A binder for this site has to cover a patch of leucines, prolines and other uncharged side chains while accommodating the arginines and acidic residues around it. The target is a polyketide cyclase/dehydrase/lipid transport protein from Saccharothrix coeruleofusca, and the binder is a helical minibinder of 79 residues.

Target sequence: MTTTTPTRLPLPLPLLIDQLAAHPDLTRTTACVVRTDPATAYRTVRERPAPRSRLWERPGWSVLGERPGAELVFGSILPSRSPARPRELEARDFVDFALPGHLKVACSLSVLPYGQCRALVTCEFRVTATDPRSWQRLRHGRGLISPLLGLLQRAILRSVRRDSARSRPR

Starting binder: MIYDQYLEFIKENYPELYKEAEEIAKEIAEEIKDRDPEDVEDIIRAYAKNLKKDGGGRYPSRVTLRLLLYLFIKLANER

The two are predicted to dock like this:
Amino acid sequence: MTTTTPTRLPLPLPLLIDQLAAHPDLTRTTACVVRTDPATAYRTVRERPAPRSRLWERPGWSVLGERPGAELVFGSILPSRSPARPRELEARDFVDFALPGHLKVACSLSVLPYGQCRALVTCEFRVTATDPRSWQRLRHGRGLISPLLGLLQRAILRSVRRDSARSRPR
Amino acid sequence: MIYDQYLEFIKENYPELYKEAEEIAKEIAEEIKDRDPEDVEDIIRAYAKNLKKDGGGRYPSRVTLRLLLYLFIKLANER
Repeated sequence: MTTTTPTRLPLPLPLLIDQLAAHPDLTRTTACVVRTDPATAYRTVRERPAPRSRLWERPGWSVLGERPGAELVFGSILPSRSPARPRELEARDFVDFALPGHLKVACSLSVLPYGQCRALVTCEFRVTATDPRSWQRLRHGRGLISPLLGLLQRAILRSVRRDSARSRPR
Repeated sequence: MIYDQYLEFIKENYPELYKEAEEIAKEIAEEIKDRDPEDVEDIIRAYAKNLKKDGGGRYPSRVTLRLLLYLFIKLANER
């Protein structure tokens, strides 16, 4: 049996989040199907969740990249000792940010066709520690962090699914 | 399509992984065949159920949820 150990090279990078957060220490992915065309689903992602659901508009969060109609990536940089207080940072500095004591958080919302008149909306969080102590804090807190990300993902996707259904004719 | 490019890369460069992922997708599809395929929650639940490892998990971690979801997208778009 040949086991392929993940390397930092030859995998394809189909999504922006694969480029913006290439080597995450924690990844959580989920998805839902919405009963609308992909363009309408993406518009709902970008424009229609309640303002609280648009995390990229909160202080310390920003859009990191976008492929209109297909993928939105947003993120933040959190001090690992006080993650409730995001660091102010310009989006262009996210990829190369390396100061110790931080967690780099990225989230991708992507939209793909899923058969006829449906779209798959995928939500993926990636968390990267900038140093070994922050990595250990992330590792020890994983039992709480991962479920919390899951709850947030479900809240985001439920909002998108609900708002997309309102766009459908009766 | 982005998912097609990803799947083709895996098929060409990691053919054993691709084959293994296809077999898992087929197994999940059979498990949920009487349910509404419109809601991928059943796919995610079936995948998560079989990833549990107490020395007996059936699905390897190299077959990720993203890979499986892209295979299901391909199947849905080909119908």

Every structure and every verdict on binding here comes from computation, with no experiment behind it. Each trial alters the best design so far and is compared with it. Swapped residues always belong to the binder, and the partners they touch belong to the target.

The first trial changes methionine 1 to alanine and arginine 66 to methionine. Met1 rests on the target's Pro113, while Arg66 lies against Leu15 and forms salt bridges with Asp18 and Glu124, close to Arg126. The variant is far inferior by the score, and the model cannot place it reliably. Losing the salt bridges is a plausible cause, though the methionine 1 swap may contribute.

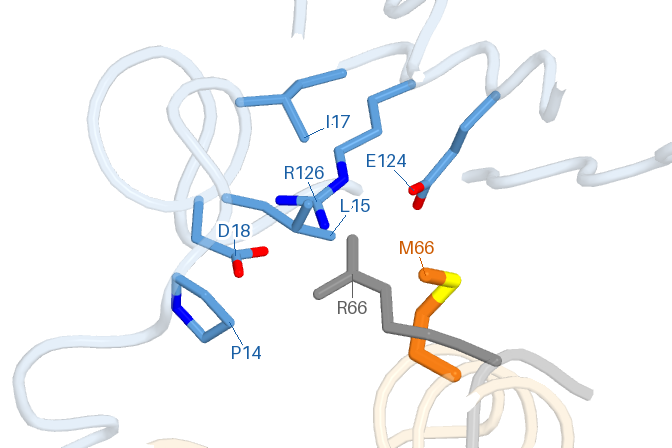
Arginine 66 to methionine near Asp18, Glu124 and Arg126, with the old side chain gray, the new one orange and target residues blue. These views use one predicted model apiece and draw its polar contacts as dashes; the text goes by what most predictions agree on, which may be fewer bonds.

Next, in the fourth helix, come leucine 65 to histidine and tyrosine 70 to isoleucine. Leu65 grazes the target's Thr29, and Tyr70 covers Leu112. The pair is computed to be strongly unfavorable. His65 settles against Thr29, but Ile70 has no lasting partner and the binder shifts. Isoleucine may be too short to reach Leu112.

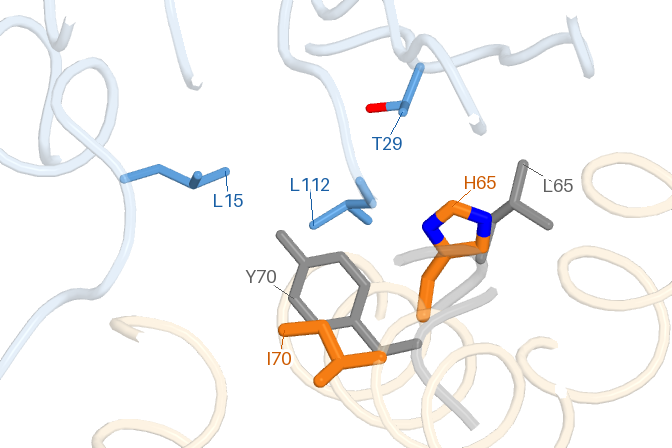
Tyrosine 70 to isoleucine and leucine 65 to histidine, with target Leu15, Thr29 and Leu112.

The third trial combines aspartate 39 to glutamate with tyrosine 70 to leucine. Asp39 pairs with the target's Arg161, and Tyr70 meets Leu112. By the model, this design is much less likely to bind, and no dependable arrangement emerges. Keeping a charge and a hydrophobic side chain is apparently insufficient when their shapes change.

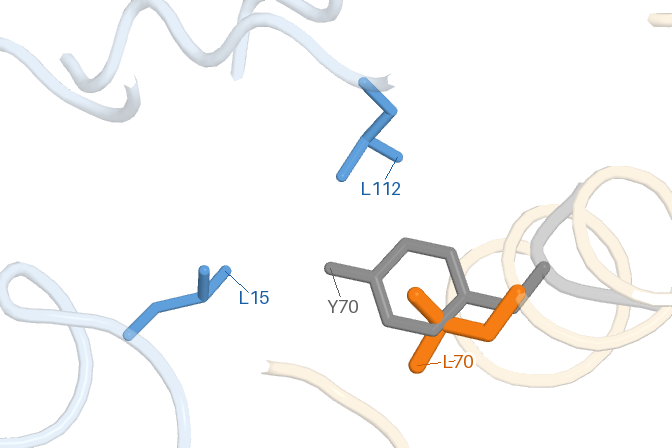
Tyrosine 70 to leucine beside target Leu15 and Leu112.

Phenylalanine 72 to asparagine is then tried with isoleucine 73 to glutamate. Phe72 only brushes the target's Tyr114, whereas Ile73 nestles among Leu112, Tyr114 and Leu120. The result is far inferior by the score, with no trustworthy pose. Burying a carboxylate in that oily cluster would cost it its surrounding water, which probably explains part of the loss.

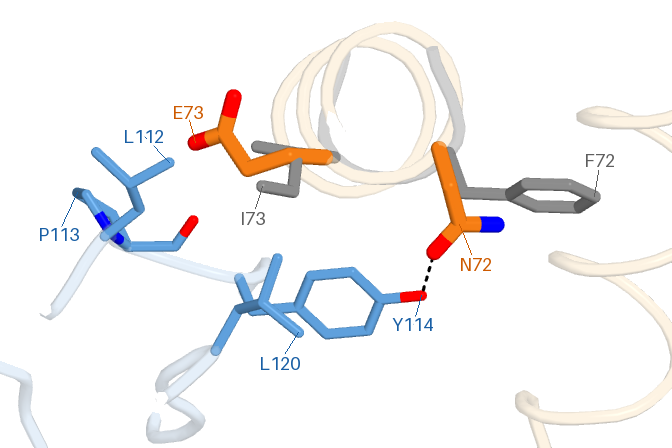
Isoleucine 73 to glutamate and phenylalanine 72 to asparagine, with target Leu112, Tyr114 and Leu120.

The fifth trial changes alanine 76 to lysine, late in the fourth helix, where the alanine's methyl group touches the target's Tyr114. The swap is computed to be highly unfavorable. Lys76 still meets Tyr114 but lies near the target's Arg118, and the binder moves, drawing its Ile2 off Pro14. Both charge repulsion and added bulk are likely costs.

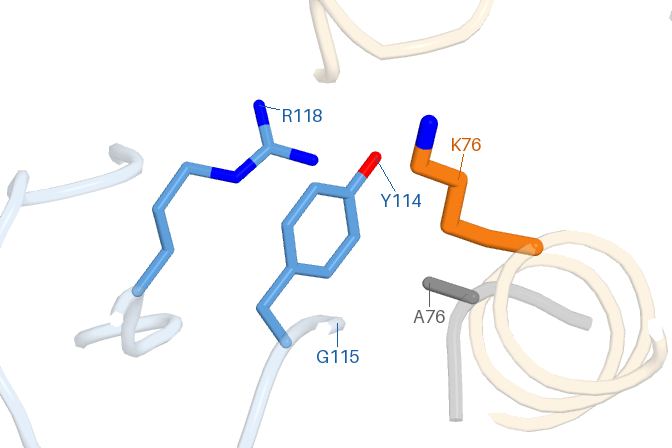
Alanine 76 to lysine near target Tyr114, Gly115 and Arg118.

Tyrosine 6 to lysine now accompanies isoleucine 73 to glutamate. Tyr6, in the first helix, lies across the target's Pro12 and Pro14, and Ile73 sits in the cluster around Leu120. The model finds this variant much less likely to bind and gives it no reliable position. Both designs containing Glu73 behave this way, which casts suspicion on that charge without isolating it.

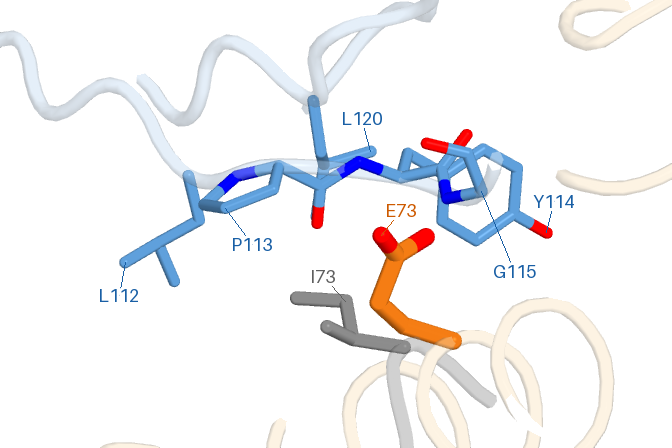
Isoleucine 73 to glutamate, laid onto the earlier pose, among target Leu112, Tyr114 and Leu120.

The seventh trial changes only tyrosine 70 to arginine, replacing the ring that covers the target's Leu112. It is inferior by the score. Arg70 still reaches Leu112, but the pose shifts and the binder's Met1, Ile2 and Tyr3 lose contacts. A flexible, charged chain seems an imperfect substitute for a flat ring here.

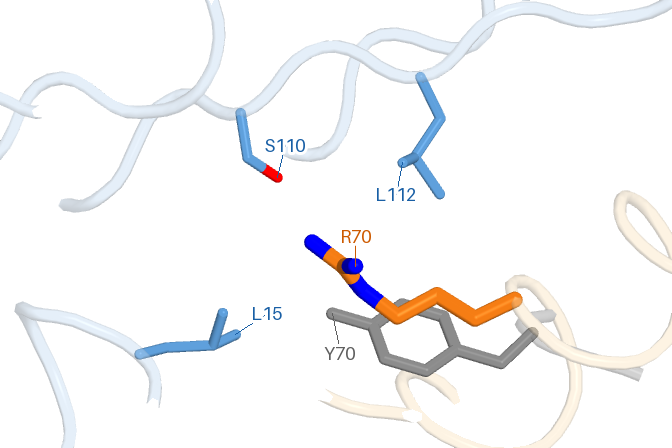
Tyrosine 70 to arginine with target Leu15, Ser110 and Leu112.

Valine 40 to isoleucine and phenylalanine 72 to tyrosine follow. Val40, in the third helix, fits among the target's Ala31, Val33, Tyr114 and Leu120, while Phe72 skims Tyr114. Together the swaps are computed to be very unfavorable. Ile40 keeps the valine's partners except Tyr114, and Tyr72 remains peripheral. These modest contact changes do not explain so large a drop.

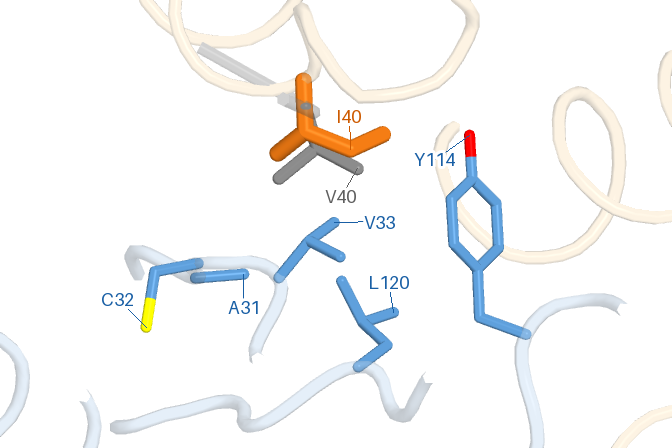
Valine 40 to isoleucine among target Ala31, Val33, Tyr114 and Leu120.

The ninth trial changes glutamate 38 to aspartate. Glu38 lies along the target's Arg35 and Arg118 and forms a salt bridge with Arg35. The variant is less likely to bind, by the model. Asp38 retains the bridge but loses the packing, and the binder's Ile2, Tyr3 and Val40 also give up contacts. Glutamate's extra carbon may let it pair and pack at once.

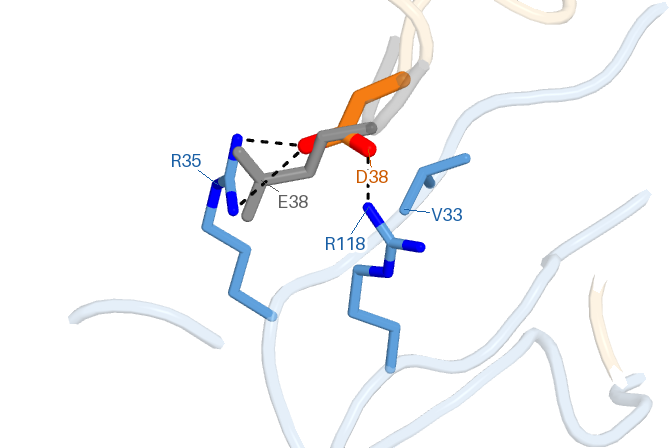
Glutamate 38 to aspartate beside target Val33, Arg35 and Arg118.

Phenylalanine 9 to methionine is next paired with tyrosine 70 to phenylalanine. Phe9 spans the target's loop residues Pro10, Leu11 and Pro12, and Tyr70 rests on Leu112. By the score, the design is greatly inferior. In a shifted pose, Met9 holds only Leu11, although Phe70 touches both Leu15 and Leu112. Aromatic rings stack well on prolines, so the loss at position 9 may matter, as may the missing hydroxyl at 70.

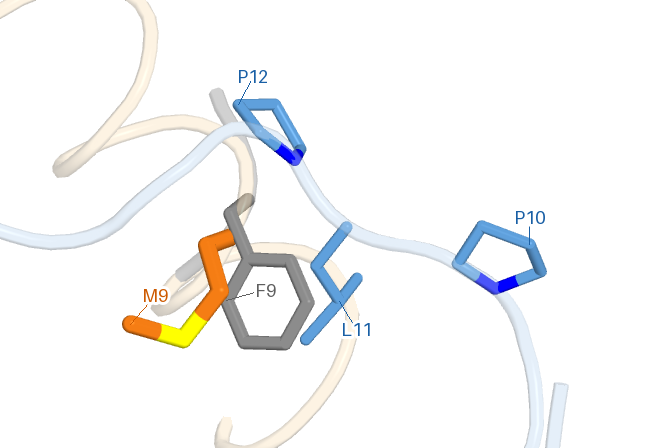
Phenylalanine 9 to methionine against target Pro10, Leu11 and Pro12.

The eleventh trial changes alanine 76 to glycine and asparagine 77 to valine. Ala76 touches the target's Tyr114, and Asn77 hydrogen bonds to the backbone of Pro113 and Gly115. The combination is computed to be strongly unfavorable. Gly76 makes no stable contact, and Val77 merely grazes Tyr114. Valine's side chain cannot form those hydrogen bonds and glycine tends to loosen helices, so either could be responsible.

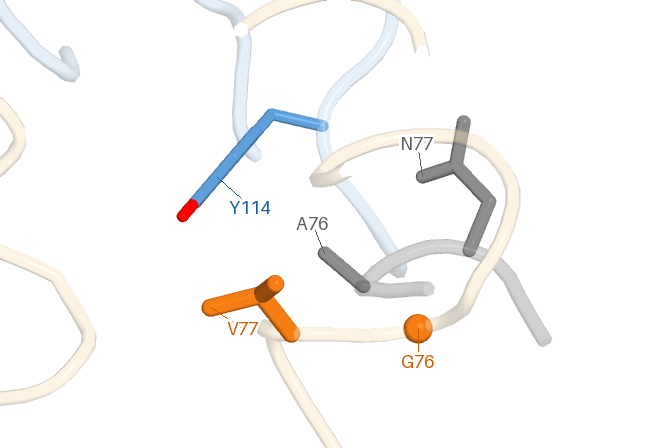
Asparagine 77 to valine and alanine 76 to glycine near target Tyr114, with the old binder laid onto the new pose.

Aspartate 39 to tryptophan is then tried alone, at the position that pairs with the target's Arg161. It is inferior by the score. Trp39 hardly reaches Tyr114, and the binder's Tyr3 leaves Leu112. The swap appears to surrender a salt bridge for very little packing.

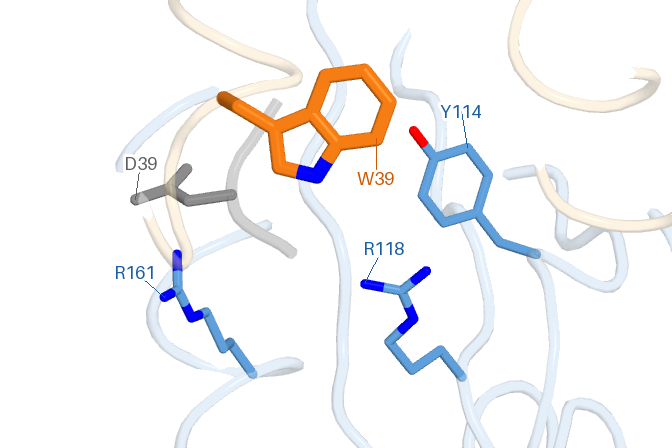
Aspartate 39 to tryptophan with target Tyr114, Arg118 and Arg161.

The thirteenth trial joins isoleucine 44 to tryptophan with leucine 65 to phenylalanine. Ile44 sits on the target's Ala31, and Leu65 lightly touches Thr29. The model rates this design much less likely to bind. Phe65 engages Thr29 and Thr30, but Trp44 finds no steady partner, and the binder's Val40 and Ile73 both lose Tyr114. The larger rings may disturb the fit against the target's strand.

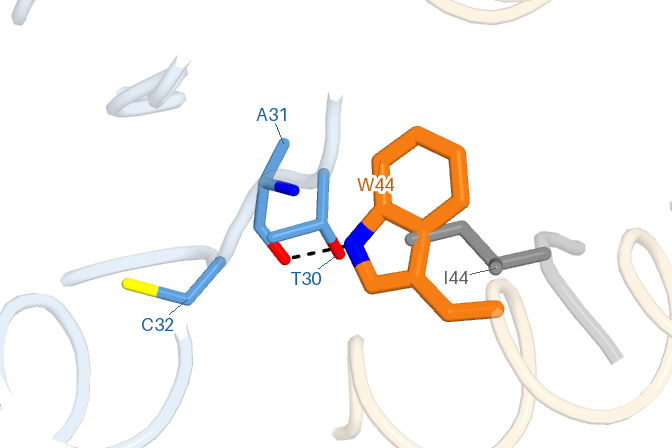
Isoleucine 44 to tryptophan beside target Thr30, Ala31 and Cys32.

Alanine 76 to glutamate follows, again replacing the methyl group against the target's Tyr114. The swap is computed to be unfavorable. Glu76 keeps that contact and adds a salt bridge to Arg118, yet the binder's Val40 loses Tyr114. The penalty is milder than with lysine, suggesting that negative charge is better tolerated here but that a long side chain is costly either way.

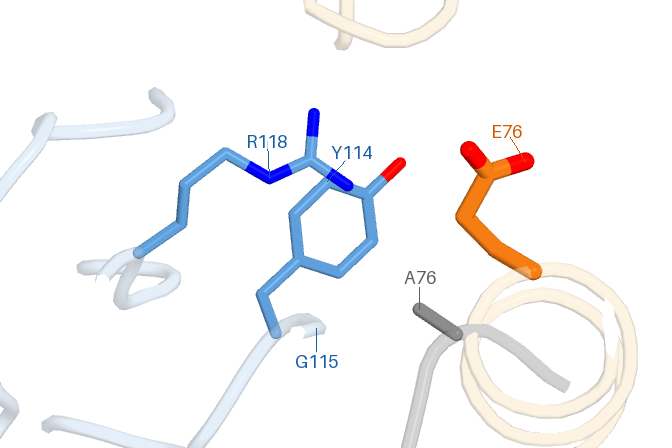
Alanine 76 to glutamate near target Tyr114, Gly115 and Arg118.

The fifteenth trial changes phenylalanine 9 to tyrosine, on the target's Pro10, Leu11 and Pro12. It is roughly equivalent by the score and is not kept. Tyr9 preserves those contacts and also reaches Leu9. The shared ring probably does most of the work.

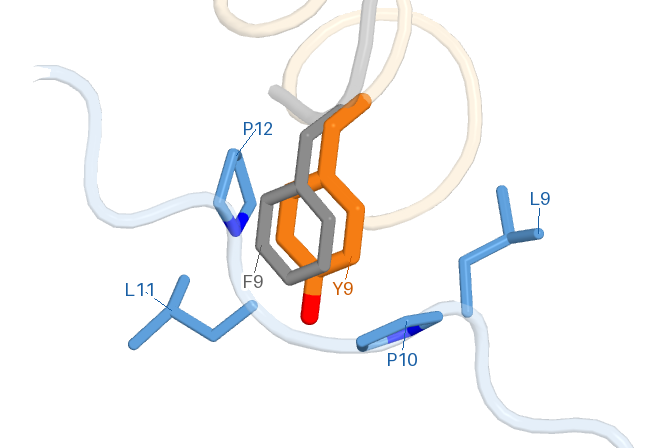
Phenylalanine 9 to tyrosine along target Leu9, Pro10, Leu11 and Pro12.

Next comes alanine 46 to glutamate, at a third-helix position with no lasting target contact. The variant is superior by the score and becomes the best design so far. Glu46 has no steady partner either, though the binder's Glu38 gains a backbone hydrogen bond to the target's Tyr114. Any benefit seems indirect, since contacts at position 46 cannot explain it.

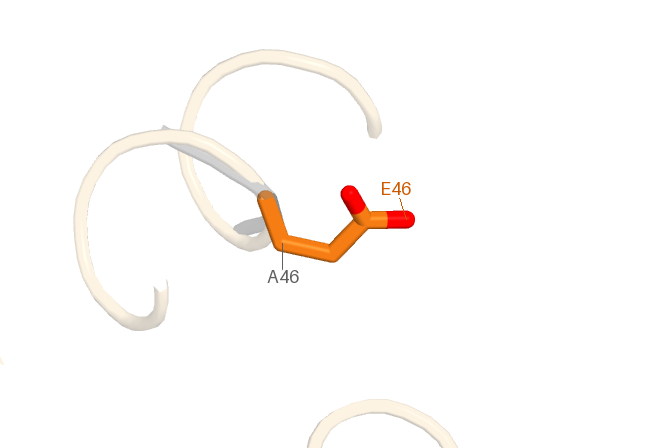
Alanine 46 to glutamate, with no target residue near enough to draw.

With Glu46 in place, the seventeenth trial changes valine 40 to glutamine and phenylalanine 72 to methionine. Val40 contacts the target's Ala31, Val33, Tyr114 and Leu120, and Phe72 brushes Tyr114. By the model, this design is more likely to bind, and both swaps are carried forward. Gln40 lies against Cys32 and hydrogen bonds to the backbone of Val33, while Met72 stays marginal. The binder shifts, bringing its Pro37 onto Cys32 and Arg161 and taking its Glu38 away from Tyr114 and Arg118. An amide that satisfies an exposed strand backbone could favor this pose, but neither swap is tested alone.

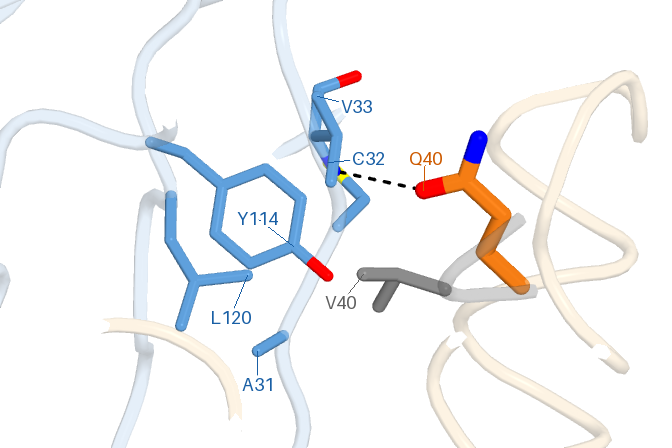
Valine 40 to glutamine with target Ala31, Cys32, Val33, Tyr114 and Leu120.

Arginine 62 to aspartate is then combined with alanine 76 to lysine. Arg62 lies in a loop with no regular partner, and Ala76 still touches the target's Tyr114. The pair is computed to be highly unfavorable, and its placement is uncertain. Lys76 is the likelier cause given its earlier result alone, although Asp62 may add to the loss.

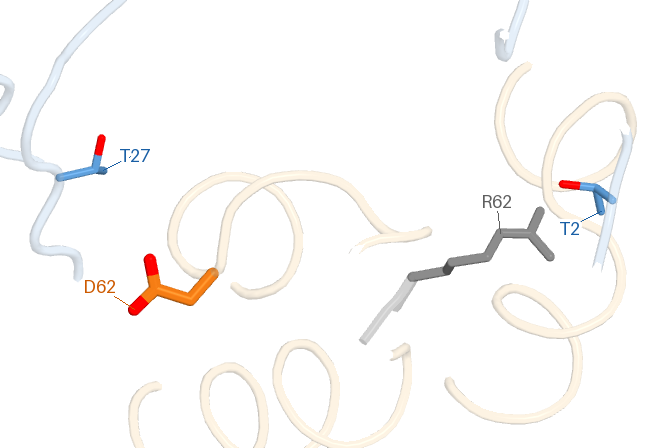
Arginine 62 to aspartate, laid onto the earlier pose, with target Thr2 and Thr27.

The best design overall comes from the seventeenth trial and carries alanine 46 to glutamate, valine 40 to glutamine and phenylalanine 72 to methionine. It is far superior to the start by the score, and its interface is predicted with confidence.

Final binder: MIYDQYLEFIKENYPELYKEAEEIAKEIAEEIKDRDPEDQEDIIREYAKNLKKDGGGRYPSRVTLRLLLYLMIKLANER

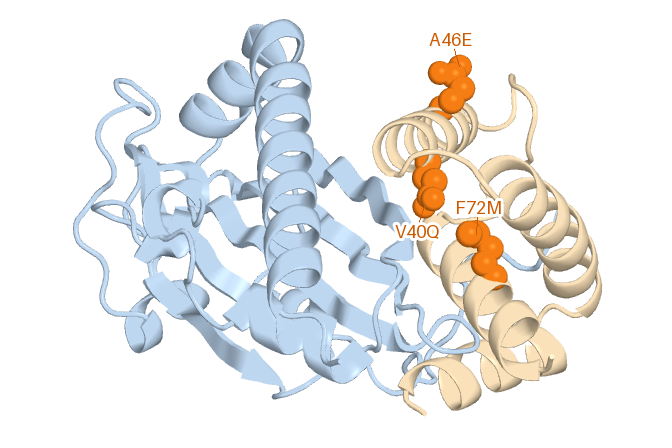
The final complex, with the target pale blue, the binder pale orange and side chains that differ from the start as orange spheres.

Against this target, the predictions favor a hydrophobic center on the binder's fourth helix, with Tyr70 on the target's Leu112, Ile73 among Leu112, Tyr114 and Leu120, and a small Ala76 against Tyr114. They also favor an aromatic ring at binder position 9, either phenylalanine or tyrosine, along the target's proline-rich loop.

Around that center, the favored design uses polar side chains with specific partners. The binder's Asn77 and Gln40 hydrogen bond to the target's backbone, and its Arg66 pairs with Asp18. In the final pose, the binder's acidic Glu38, Glu41 and Asp42 face the target helix bearing Arg154, Arg158 and Arg161. Glutamate is also preferred to alanine at binder position 46, outside the contact surface.

The predictions argue against long charged side chains at binder position 76, especially lysine, and against arginine at 70, aspartate at 38 or tryptophan at 39. Less directly, because the swaps came in pairs, they discourage a charge at 73, a bulky ring at 44, and removal of Arg66 or Asn77. A new contact is best judged together with the packing it displaces elsewhere.